# Changes to an antibody Fv against gas vesicle protein F

The target was gas vesicle protein F (gvpF) from Haloferax mediterranei.

Target sequence: MSDNLYTYGVIEQEDIELEIDGVAGAERVYTVDYRTLSAVVSDIDTTDPERTDEDVQVHNTVLQHVLEYDGGRTVVPMSFGMAFKNGRTLKGVMRGARRALRSALNDIEGTVELGVKIITSSEGGVSHDAIRADIGDRLSELSINETENDLFSDRLVVNKSYLVARDRRDDFDAAIDTIEEEYGDELTVQYTGPWAPYNFVDIHIGADQQRGR

Starting Fv, numbered sequentially along each chain: VH: EVQLVESGGGLVKPGGSLRLSCAASGFTFSSYAMSWVRQTPEKRLEWVATISSGGSYTYFPDSVQGRFTISRDNAKNSLYLQMNSLRAEDTAVYYCARQKYYDFWYGYRAFDIWGQGTTVTVSS VL: DIVMTQTPLSLSVTPGQPASISCKSSQSLLHSDGKTYLNWYLQKPGQSPQLLIYEVSNRFSGVPDRFSGSGSGTDFTLKISRVEAEDVGVYYCMQGIHLPYTFGGGTKVEIK

Predicted starting complex, target first:
């Protein structure tokens, strides 16, 4: 095995070792510590992994697993493809990004990302703007932050990502249930997650380090 | 090896119907949104349809809405385009395309794998 | 619909020289999530289109580093730092932010 490490994300210092599928056929995901931080990594034979859709999905699956495993934790996700020659190089990058990583961990502490898509049943007379405003107000009140995603259908009235505190997750779930009950067959709700809050952090490391050597 | 292979193209009269098929191999088909994109004789590319990875969401431009239907059979790794009420302007090479970005959470971004195309000619 | 306008329509380049292709959109391609959904494709003679660049500047797997994308908002550029014979074909930009997805009209690149 080479010394190369593929990086998925950063957590508060914790020893984790999981026998799960990783990028580029890895079968083990584990942590490398740097002070109060741990990088979630797997072994890889290159520092320039091929970006396949299969491995992008594996990357996301690893992040989701770490997010929820053993009671859950805060995860700062990394973009696909951040691989380093060895643990020393990885720790050097973490040292350079330590303040940004700490700030990101603090900003998303104890949170998850939830996805909500809502489709109306037809053009049958229900105002999309009124529905969007009503549902938007109700869900926004239960979230810390939100981002709006593309509407890719005329019937798609909500397509949002929400940053939600874990201790408000049950309230958010209940709001979704209430919306489904109140609107009945007029709406279909797709409610997804939890995800690591990728849409709510702005950290891109590794790519700069590889270019900077 | 990732492959998409289209079939079902041919000559058809205006008002006729055709069903295109796309056989996928070399990847987990059910994990990807899939699209049809056509190339006109003038070499313009036009998006024609998208279906979500599970098949729950389908999308069409106004030019084909109500005439075309997209479907998939994940057990057979197959994508289909049913084209009804065909018009001369539907003449094109039809490509099956895989959406590159099953985004971390939402969306569709680009078409990373394209088939070789199947030709549809609508002519009296 | 978002109109994608490419210039030039065609480009003849001496091998080893740079090439630059412009793509302009009729609306901003910047999404509220902070990402910009602008892609580039190459269709070589007799072949299907192939993805080169996604989200403005990200090279797709296997794409040589002589290809680079840049831009923001409504103005985007694809650059080839040193054109090679294998780069001939038609280049298309595409927006992926709003339905219907739309492509530019294409820029044909030829070797002198």
């Amino acid at each position: 095995m080479s010394d190369n490490l593929y990086t998925y994300g950063v957590i508060e210092q914790e020893d984790i070792e999981l026998e799960i599928d990783g990028v580029a056929g890895a079968e083990r995901v584990y942590t490398v510590d740097y002070r109060t931080l741990s990088a979630v990594v797997s072994d890889i034979d290159t520092t320039d992994p091929e970006r396949t859709d299969e491995d992008v999905q594996v990357h996301n699956t690893v992040l989701q697993h770490v997010l929820e495993y053993d009671g859950g934790r805060t995860v700062v996700p990394m973009s696909f493809g951040m691989a380093f020659k060895n643990g020393r190089t990885l720790k050097g990058v973490m040292r350079g990004a330590r303040r940004a990583l700490r700030s990101a961990l603090n900003d998303i502490e104890g949170t998850v990302e939830l996805g909500v898509k809502i489709i109306t049943s037809s053009e049958g007379g229900v105002s999309h703007d009124a529905i969007r405003a009503d549902i938007g107000d109700r869900l926004s009140e239960l979230s810390i932050n939100e981002t709006e995603n593309d509407l890719f259908s005329d019937r798609l009235v909500v397509n949002k990502s929400y940053l939600v505190a874990r201790d408000r997750r049950d309230d958010f779930d209940a709001a979704i249930d209430t919306i489904e009950e109140e609107y009945g067959d007029e709406l279909t709700v797709q409610y997804t997650g939890p995800w690591a809050p990728y849409n709510f952090v702005d950290i891109h490391i590794g790519a700069d380090q590889q270019r900077g050597r | 090896e990732v492959q998409l292979v289209e079939s079902g193209g041919g000559l058809v009269k205006p008002g006729g119907s055709l069903r295109l098929s796309c056989a996928a191999s070399g990847f987990t088909f059910s994990s990807y949104a899939m699209s049809w994109v056509r190339q006109t004789p003038e070499k313009r590319l036009e998006w024609v349809a998208t279906i979500s990875s599970g098949g729950s969401y389908t999308y069409f431009p106004d030019s084909v809405q109500g005439r075309f239907t997209i479907s998939r059979d994940n057990a057979k790794n197959s994508l289909y385009l049913q084209m009804n009420s065909l018009r001369a302007e539907d003449t094109a090479v039809y490509y099956c395309a895989r959406q590159k970005y099953y985004d971390f959470w939402y969306g569709y971004r680009a078409f990373d794998i394209w088939g070789q195309g199947t030709t549809v000619t609508v002519s009296s | 619909d978002i109109v994608m306008t490419q210039t030039p329509l065609s480009l003849s380049v001496t091998p080893g020289q740079p090439a630059s292709i412009s793509c302009k959109s009729s609306q901003s391609l910047l999404h509220s999530d902070g990402k910009t959904y602008l892609n580039w494709y190459l269709q070589k003679p007799g072949q299907s289109p192939q993805l080169l660049i996604y989200e403005v500047s990200n090279r797709f797997s296997g794409v040589p580093d002589r290809f680079s994308g840049s831009g923001s908002g409504t103005d985007f550029t694809l650059k080839i730092s040193r054109v090679e014979a294998e780069d001939v074909g038609v280049y298309y930009c595409m927006q992926g932010i709003h339905l219907p997805y739309t492509f530019g009209g294409g820029t044909k690149v030829e070797i002198k």

All structures and binding effects here were computed, and only experiments could confirm them.

## Trial 1

VH D103E+F104Y+Y106S lengthened an acid, added a hydroxyl and removed a ring in CDR-H3. The starting Fv, which served as the template, had no reliable pose, so the old contacts were unknown. The combination was predicted to be neutral, leaving an equally poor design, and was dropped.

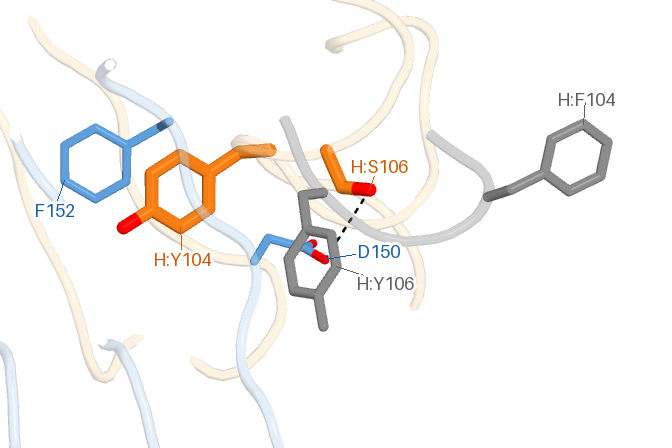
VH F104Y+Y106S near target D150 and F152, with the old binder overlaid on the new pose, old side chains gray, new ones orange and target residues blue. Each close-up shows one of several predicted models, with close polar atoms joined by dashes; the text follows the consensus of the predictions, so the two can differ.

## Trial 2

VH Y106S was paired with VL S32N, which exchanged a hydroxyl for an amide in CDR-L1. Neither old residue had an identifiable partner. The prediction was just as poor as before, the pose stayed unresolved, and the template was retained.

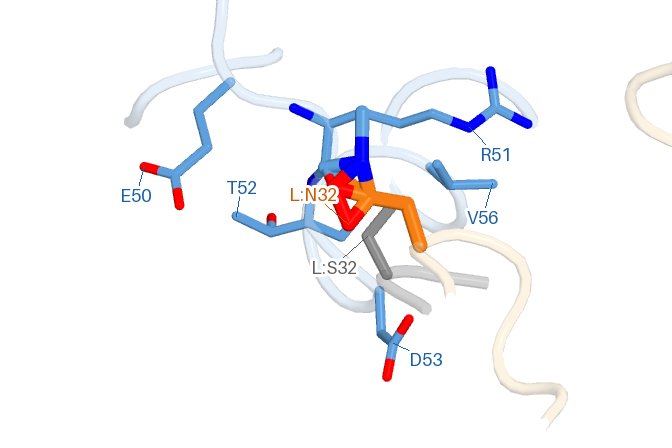
VL S32N near target R51, D53 and V56, with the old binder overlaid on the new pose.

## Trial 3

VH Y106S next accompanied VL D33Y+K35E, which replaced an acid with a ring and reversed a nearby charge. The old contacts were again unknown. These changes were also predicted to be neutral and were discarded. Shortening VH Y106 had not settled the pose in any combination tried.

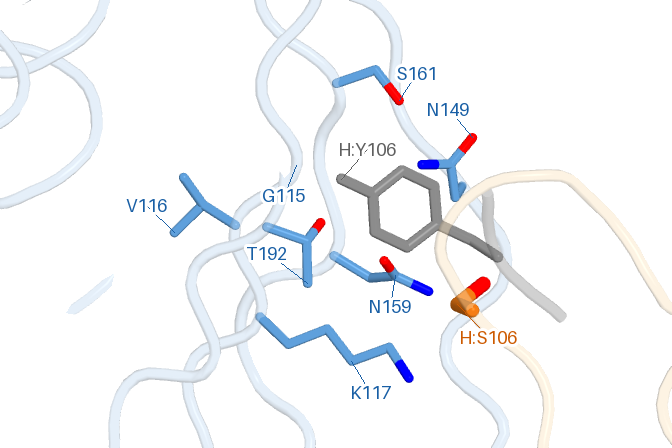
VH Y106S near target K117, N149 and T192.

## Trial 4

VL S28R+I97T put a positive charge in CDR-L1 and a small polar residue in CDR-L3, at positions with no assignable contacts. This made no predicted difference. The Fv still could not be placed reliably, and the starting design remained the template.

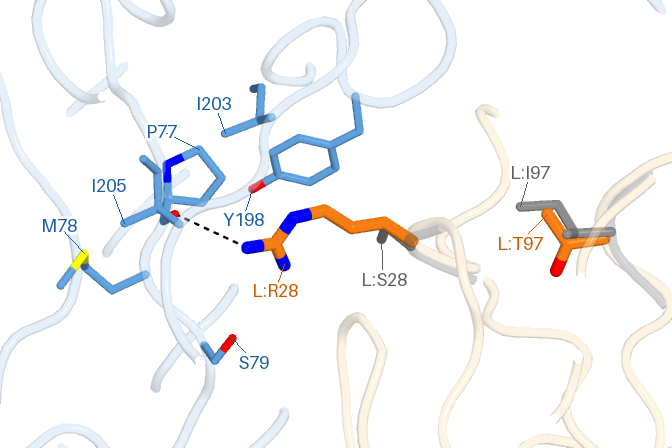
VL S28R+I97T near target S79, Y198 and I203, with the old binder superimposed on the new pose.

## Trial 5

VL L30W+K35E+L99R introduced a large ring and an acid into CDR-L1, and an arginine into CDR-L3. What the old residues touched was unknown. The set was predicted to be advantageous and became the template. Its pose remained uncertain, so contacts could not explain the gain, and no single change could be credited.

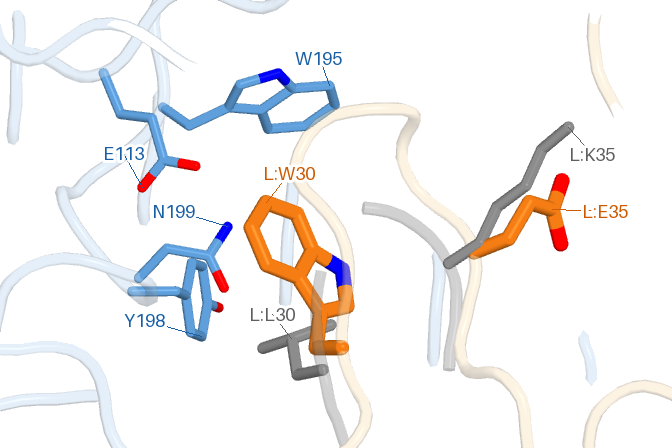
VL L30W+K35E near target E113, W195 and Y198, with the old binder overlaid on the new pose.

## Trial 6

VL D33Y was tried alone, replacing an aspartate whose partners were undefined. The prediction was that it was probably damaging, and it was not kept. Losing the charge or adding bulk may have hurt, but there was no dependable structure to say which.

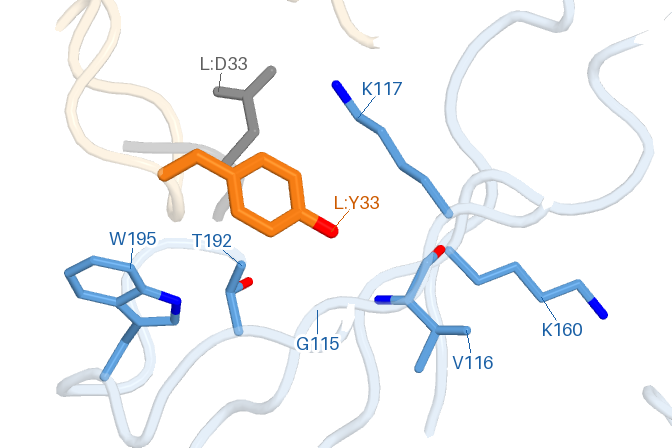
VL D33Y near target K117, K160 and W195.

## Trial 7

VL D33Y returned with VH I113V, which trimmed a side chain at the end of CDR-H3. Neither old residue could be placed against the target. The pair was predicted to be tolerated, about level with the template, which stayed. The uncertain pose left the difference from trial 6 unexplained.

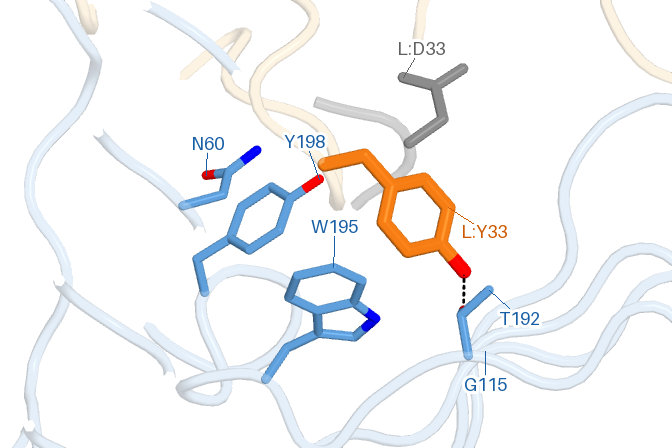
VL D33Y near target N60, W195 and Y198, with the old binder superimposed on the new pose.

## Trial 8

VL W30M+S32I+Y101K removed two aromatic side chains and made a serine position hydrophobic, all at sites with unknown contacts. Together the changes were predicted to be damaging, though with some doubt, and were dropped. The rings may have offered useful packing surface, but no reliable pose was available to check this.

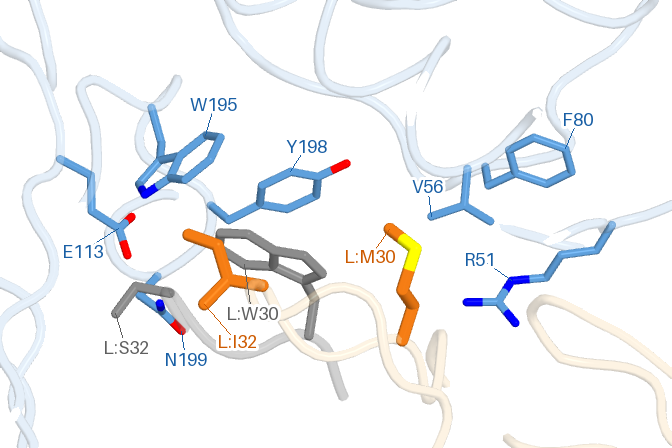
VL W30M+S32I near target F80, W195 and Y198.

## Trial 9

VH Y102F removed a hydroxyl, while VL G34N+N58K added an amide to CDR-L1 and a positive charge to CDR-L2. The old residues had no defined partners. This combination was predicted to be advantageous and was carried forward.

The Fv now had an interpretable pose, with VL N34 against target W195. Neither VH F102 nor VL K58 touched the target consistently. The asparagine may have helped seat CDR-L1, although its effect was not isolated.

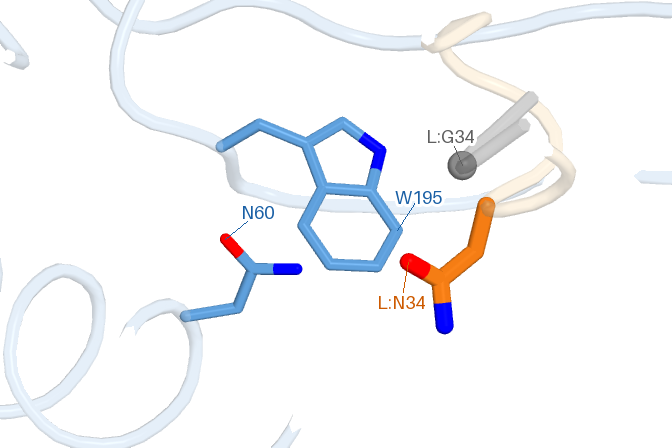
VL G34N near target N60 and W195.

## Trial 10

VH F102Y restored the hydroxyl, alongside VL D33Y. In the template, VH F102 had no regular partner, whereas VL D33 lay against target K117 and formed a salt bridge with it. The pair was predicted to be severely damaging and was rejected.

The pose became unreliable again. Tyrosine cannot replace a carboxylate in a salt bridge, so losing that anchor was a plausible cause, though the VH change could have contributed.

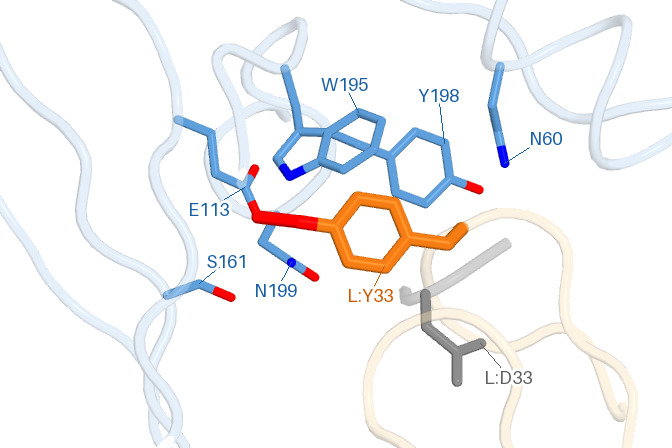
VL D33Y near target N60, E113 and W195, with the old binder overlaid on the new pose.

## Trial 11

VH Q99H was combined with VL W30Y. The glutamine only grazed target F152, and the tryptophan rested on target W195 and Y198. Predicted to be slightly advantageous, the pair entered the template.

VH H99 packed against target F152, plausibly because a flat imidazole suited the phenyl ring. VL Y30 lay against target S79 and Y198 and hydrogen-bonded to target N60. Nearby, VL S28 gained a hydrogen bond to target S79, and VL S32 traded its earlier contacts for hydrogen bonds to target E113 and N199. Losses, including VH W105 packing against target V189, may have kept the gain small.

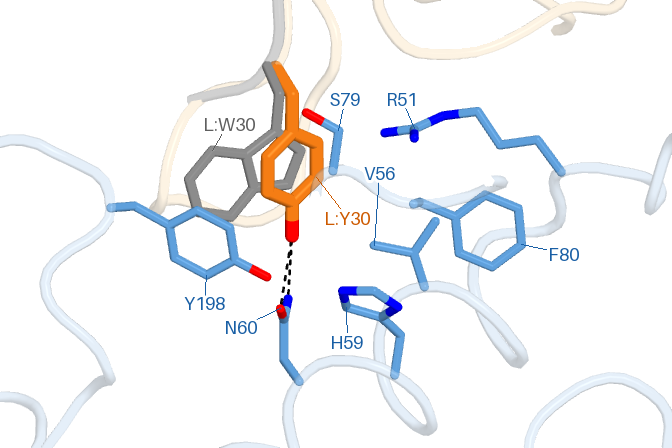
VL W30Y near target N60, S79 and Y198, with the old binder superimposed on the new pose.

## Trial 12

VH G107D was tried with VL D33Y. In this template, neither the glycine nor the aspartate held a consistent target contact. The changes were predicted to be advantageous, and both were kept.

VH D107 joined the packing around target F152. VL Y33 rested on target W195, and its backbone hydrogen-bonded to target N60. VL N34 gained hydrogen bonds to target H59 and the F80 backbone, while VL S28 and Y30 lost theirs to target S79 and N60.

Unlike in trial 10, VL D33 had no steady salt bridge to give up, which may have let a ring pay off on this aromatic patch. The gain could equally have come from VH D107.

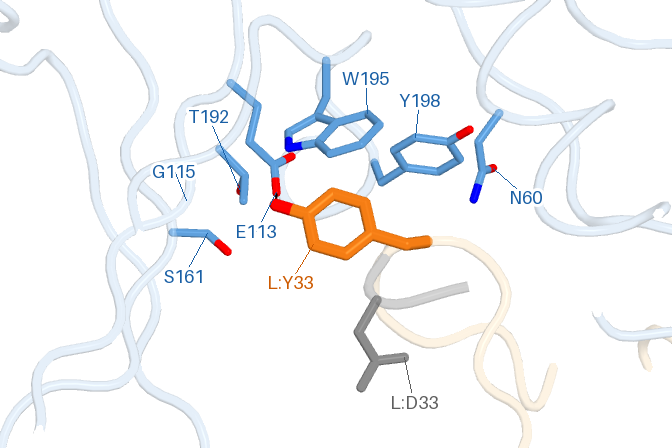
VL D33Y near target N60, W195 and Y198.

## Trial 13

VL S28H+F60A enlarged a serine that just brushed target H204 and cut back a phenylalanine with no stable target contact. The result was predicted to be advantageous and became the template.

VL H28 packed against target I203, H204 and A207 and hydrogen-bonded to the H204 backbone. Framework VL S72 gained a hydrogen bond to the backbone of target F80, while VL A60 found no partner. Histidine's longer reach and polar ring offered the likelier explanation, but an indirect effect of the alanine was not excluded.

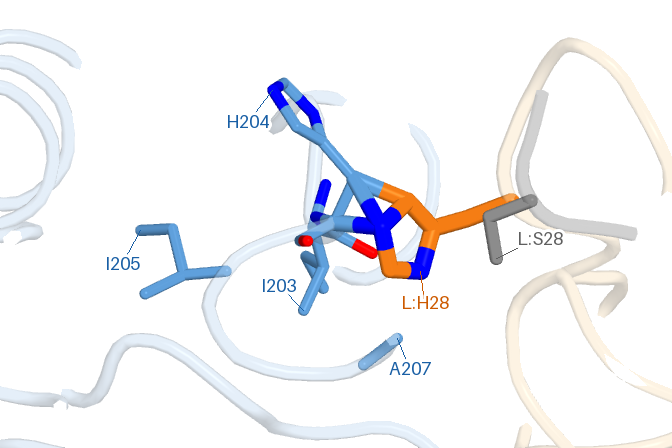
VL S28H near target I203, H204, I205 and A207.

## Trial 14

VH F102Y and VL G96A added a hydroxyl and a methyl at positions that did not regularly touch the target. They were predicted to be tolerated, with no clear gain, so the template stood.

Neither new residue engaged the target. VL H28 shifted its hydrogen bonding to the backbone of target I205 and G206. Tolerance of VH Y102 here suggested that VL D33Y had driven the loss in trial 10, although the templates differed.

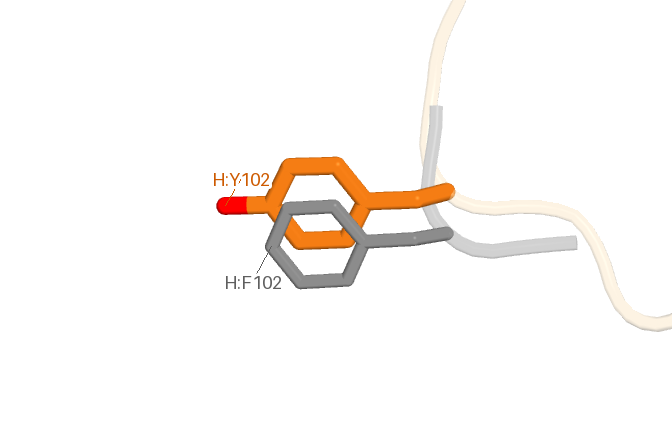
VH F102Y, with no target residue close enough to be drawn.

## Trial 15

VH A33F enlarged an alanine that sat against target F152. With it, VL H28S removed the ring contacting target I203, H204 and A207. This pair was predicted to be strongly damaging and was discarded.

No reliable pose survived. Phenylalanine may have crowded target F152, while serine probably gave up the histidine's packing, but the two effects could not be separated.

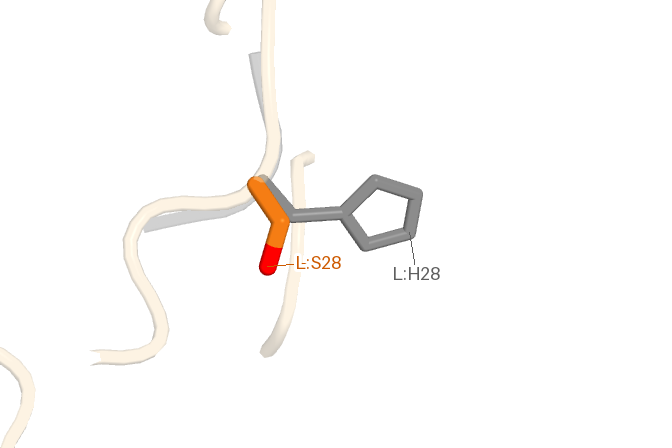
VL H28S, with the old binder overlaid on the new pose and no target residue near enough to be drawn.

## The final design and what the target favored

The best design came from trial 13. It carried VH Q99H+Y102F+G107D and VL S28H+L30Y+D33Y+G34N+K35E+N58K+F60A+L99R. Together these were predicted to be highly advantageous over the start, with moderate confidence in the interface.

Final sequence: VH: EVQLVESGGGLVKPGGSLRLSCAASGFTFSSYAMSWVRQTPEKRLEWVATISSGGSYTYFPDSVQGRFTISRDNAKNSLYLQMNSLRAEDTAVYYCARHKYFDFWYDYRAFDIWGQGTTVTVSS VL: DIVMTQTPLSLSVTPGQPASISCKSSQHLYHSYNETYLNWYLQKPGQSPQLLIYEVSKRASGVPDRFSGSGSGTDFTLKISRVEAEDVGVYYCMQGIHRPYTFGGGTKVEIK

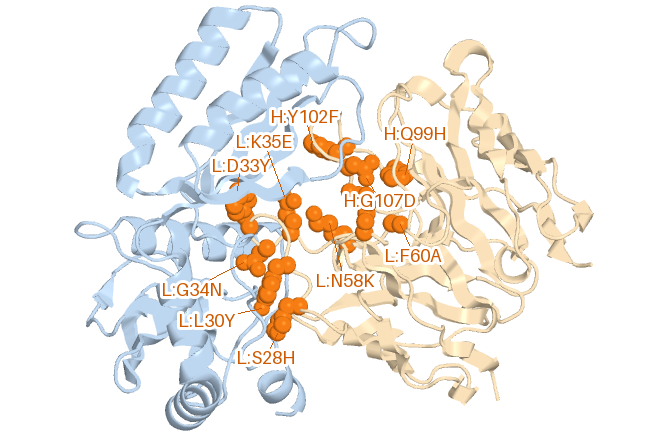
The final complex, with the target pale blue, the binder pale orange and side chains that differ from the start as orange spheres.

The predictions favored enclosing target F152 with small residues at VH A33, T50 and S52, joined by VH H99, D107 and R109. Beside it, the serines and backbone of VH CDR-H2 hydrogen-bonded to target D154. Aromatic VH F104 and W105 covered target I119, with the tryptophan also reaching target K117, T188 and Q190.

In VL, the favored design had polar rings: H28 against target I203, H204 and A207, Y30 against target S79, and Y33 against target W195 and Y198. Complementary charges paired VL R99 with target D150, VL K58 with target D53, and VL D75 with target R211, although none of these pairs was tested alone.

The predictions argued against combining bulk at VH 33 with a short side chain at VL 28. They also suggested keeping VL D33 wherever it formed a salt bridge with target K117, since tyrosine there was favored only after that bridge had gone, and in company with VH D107.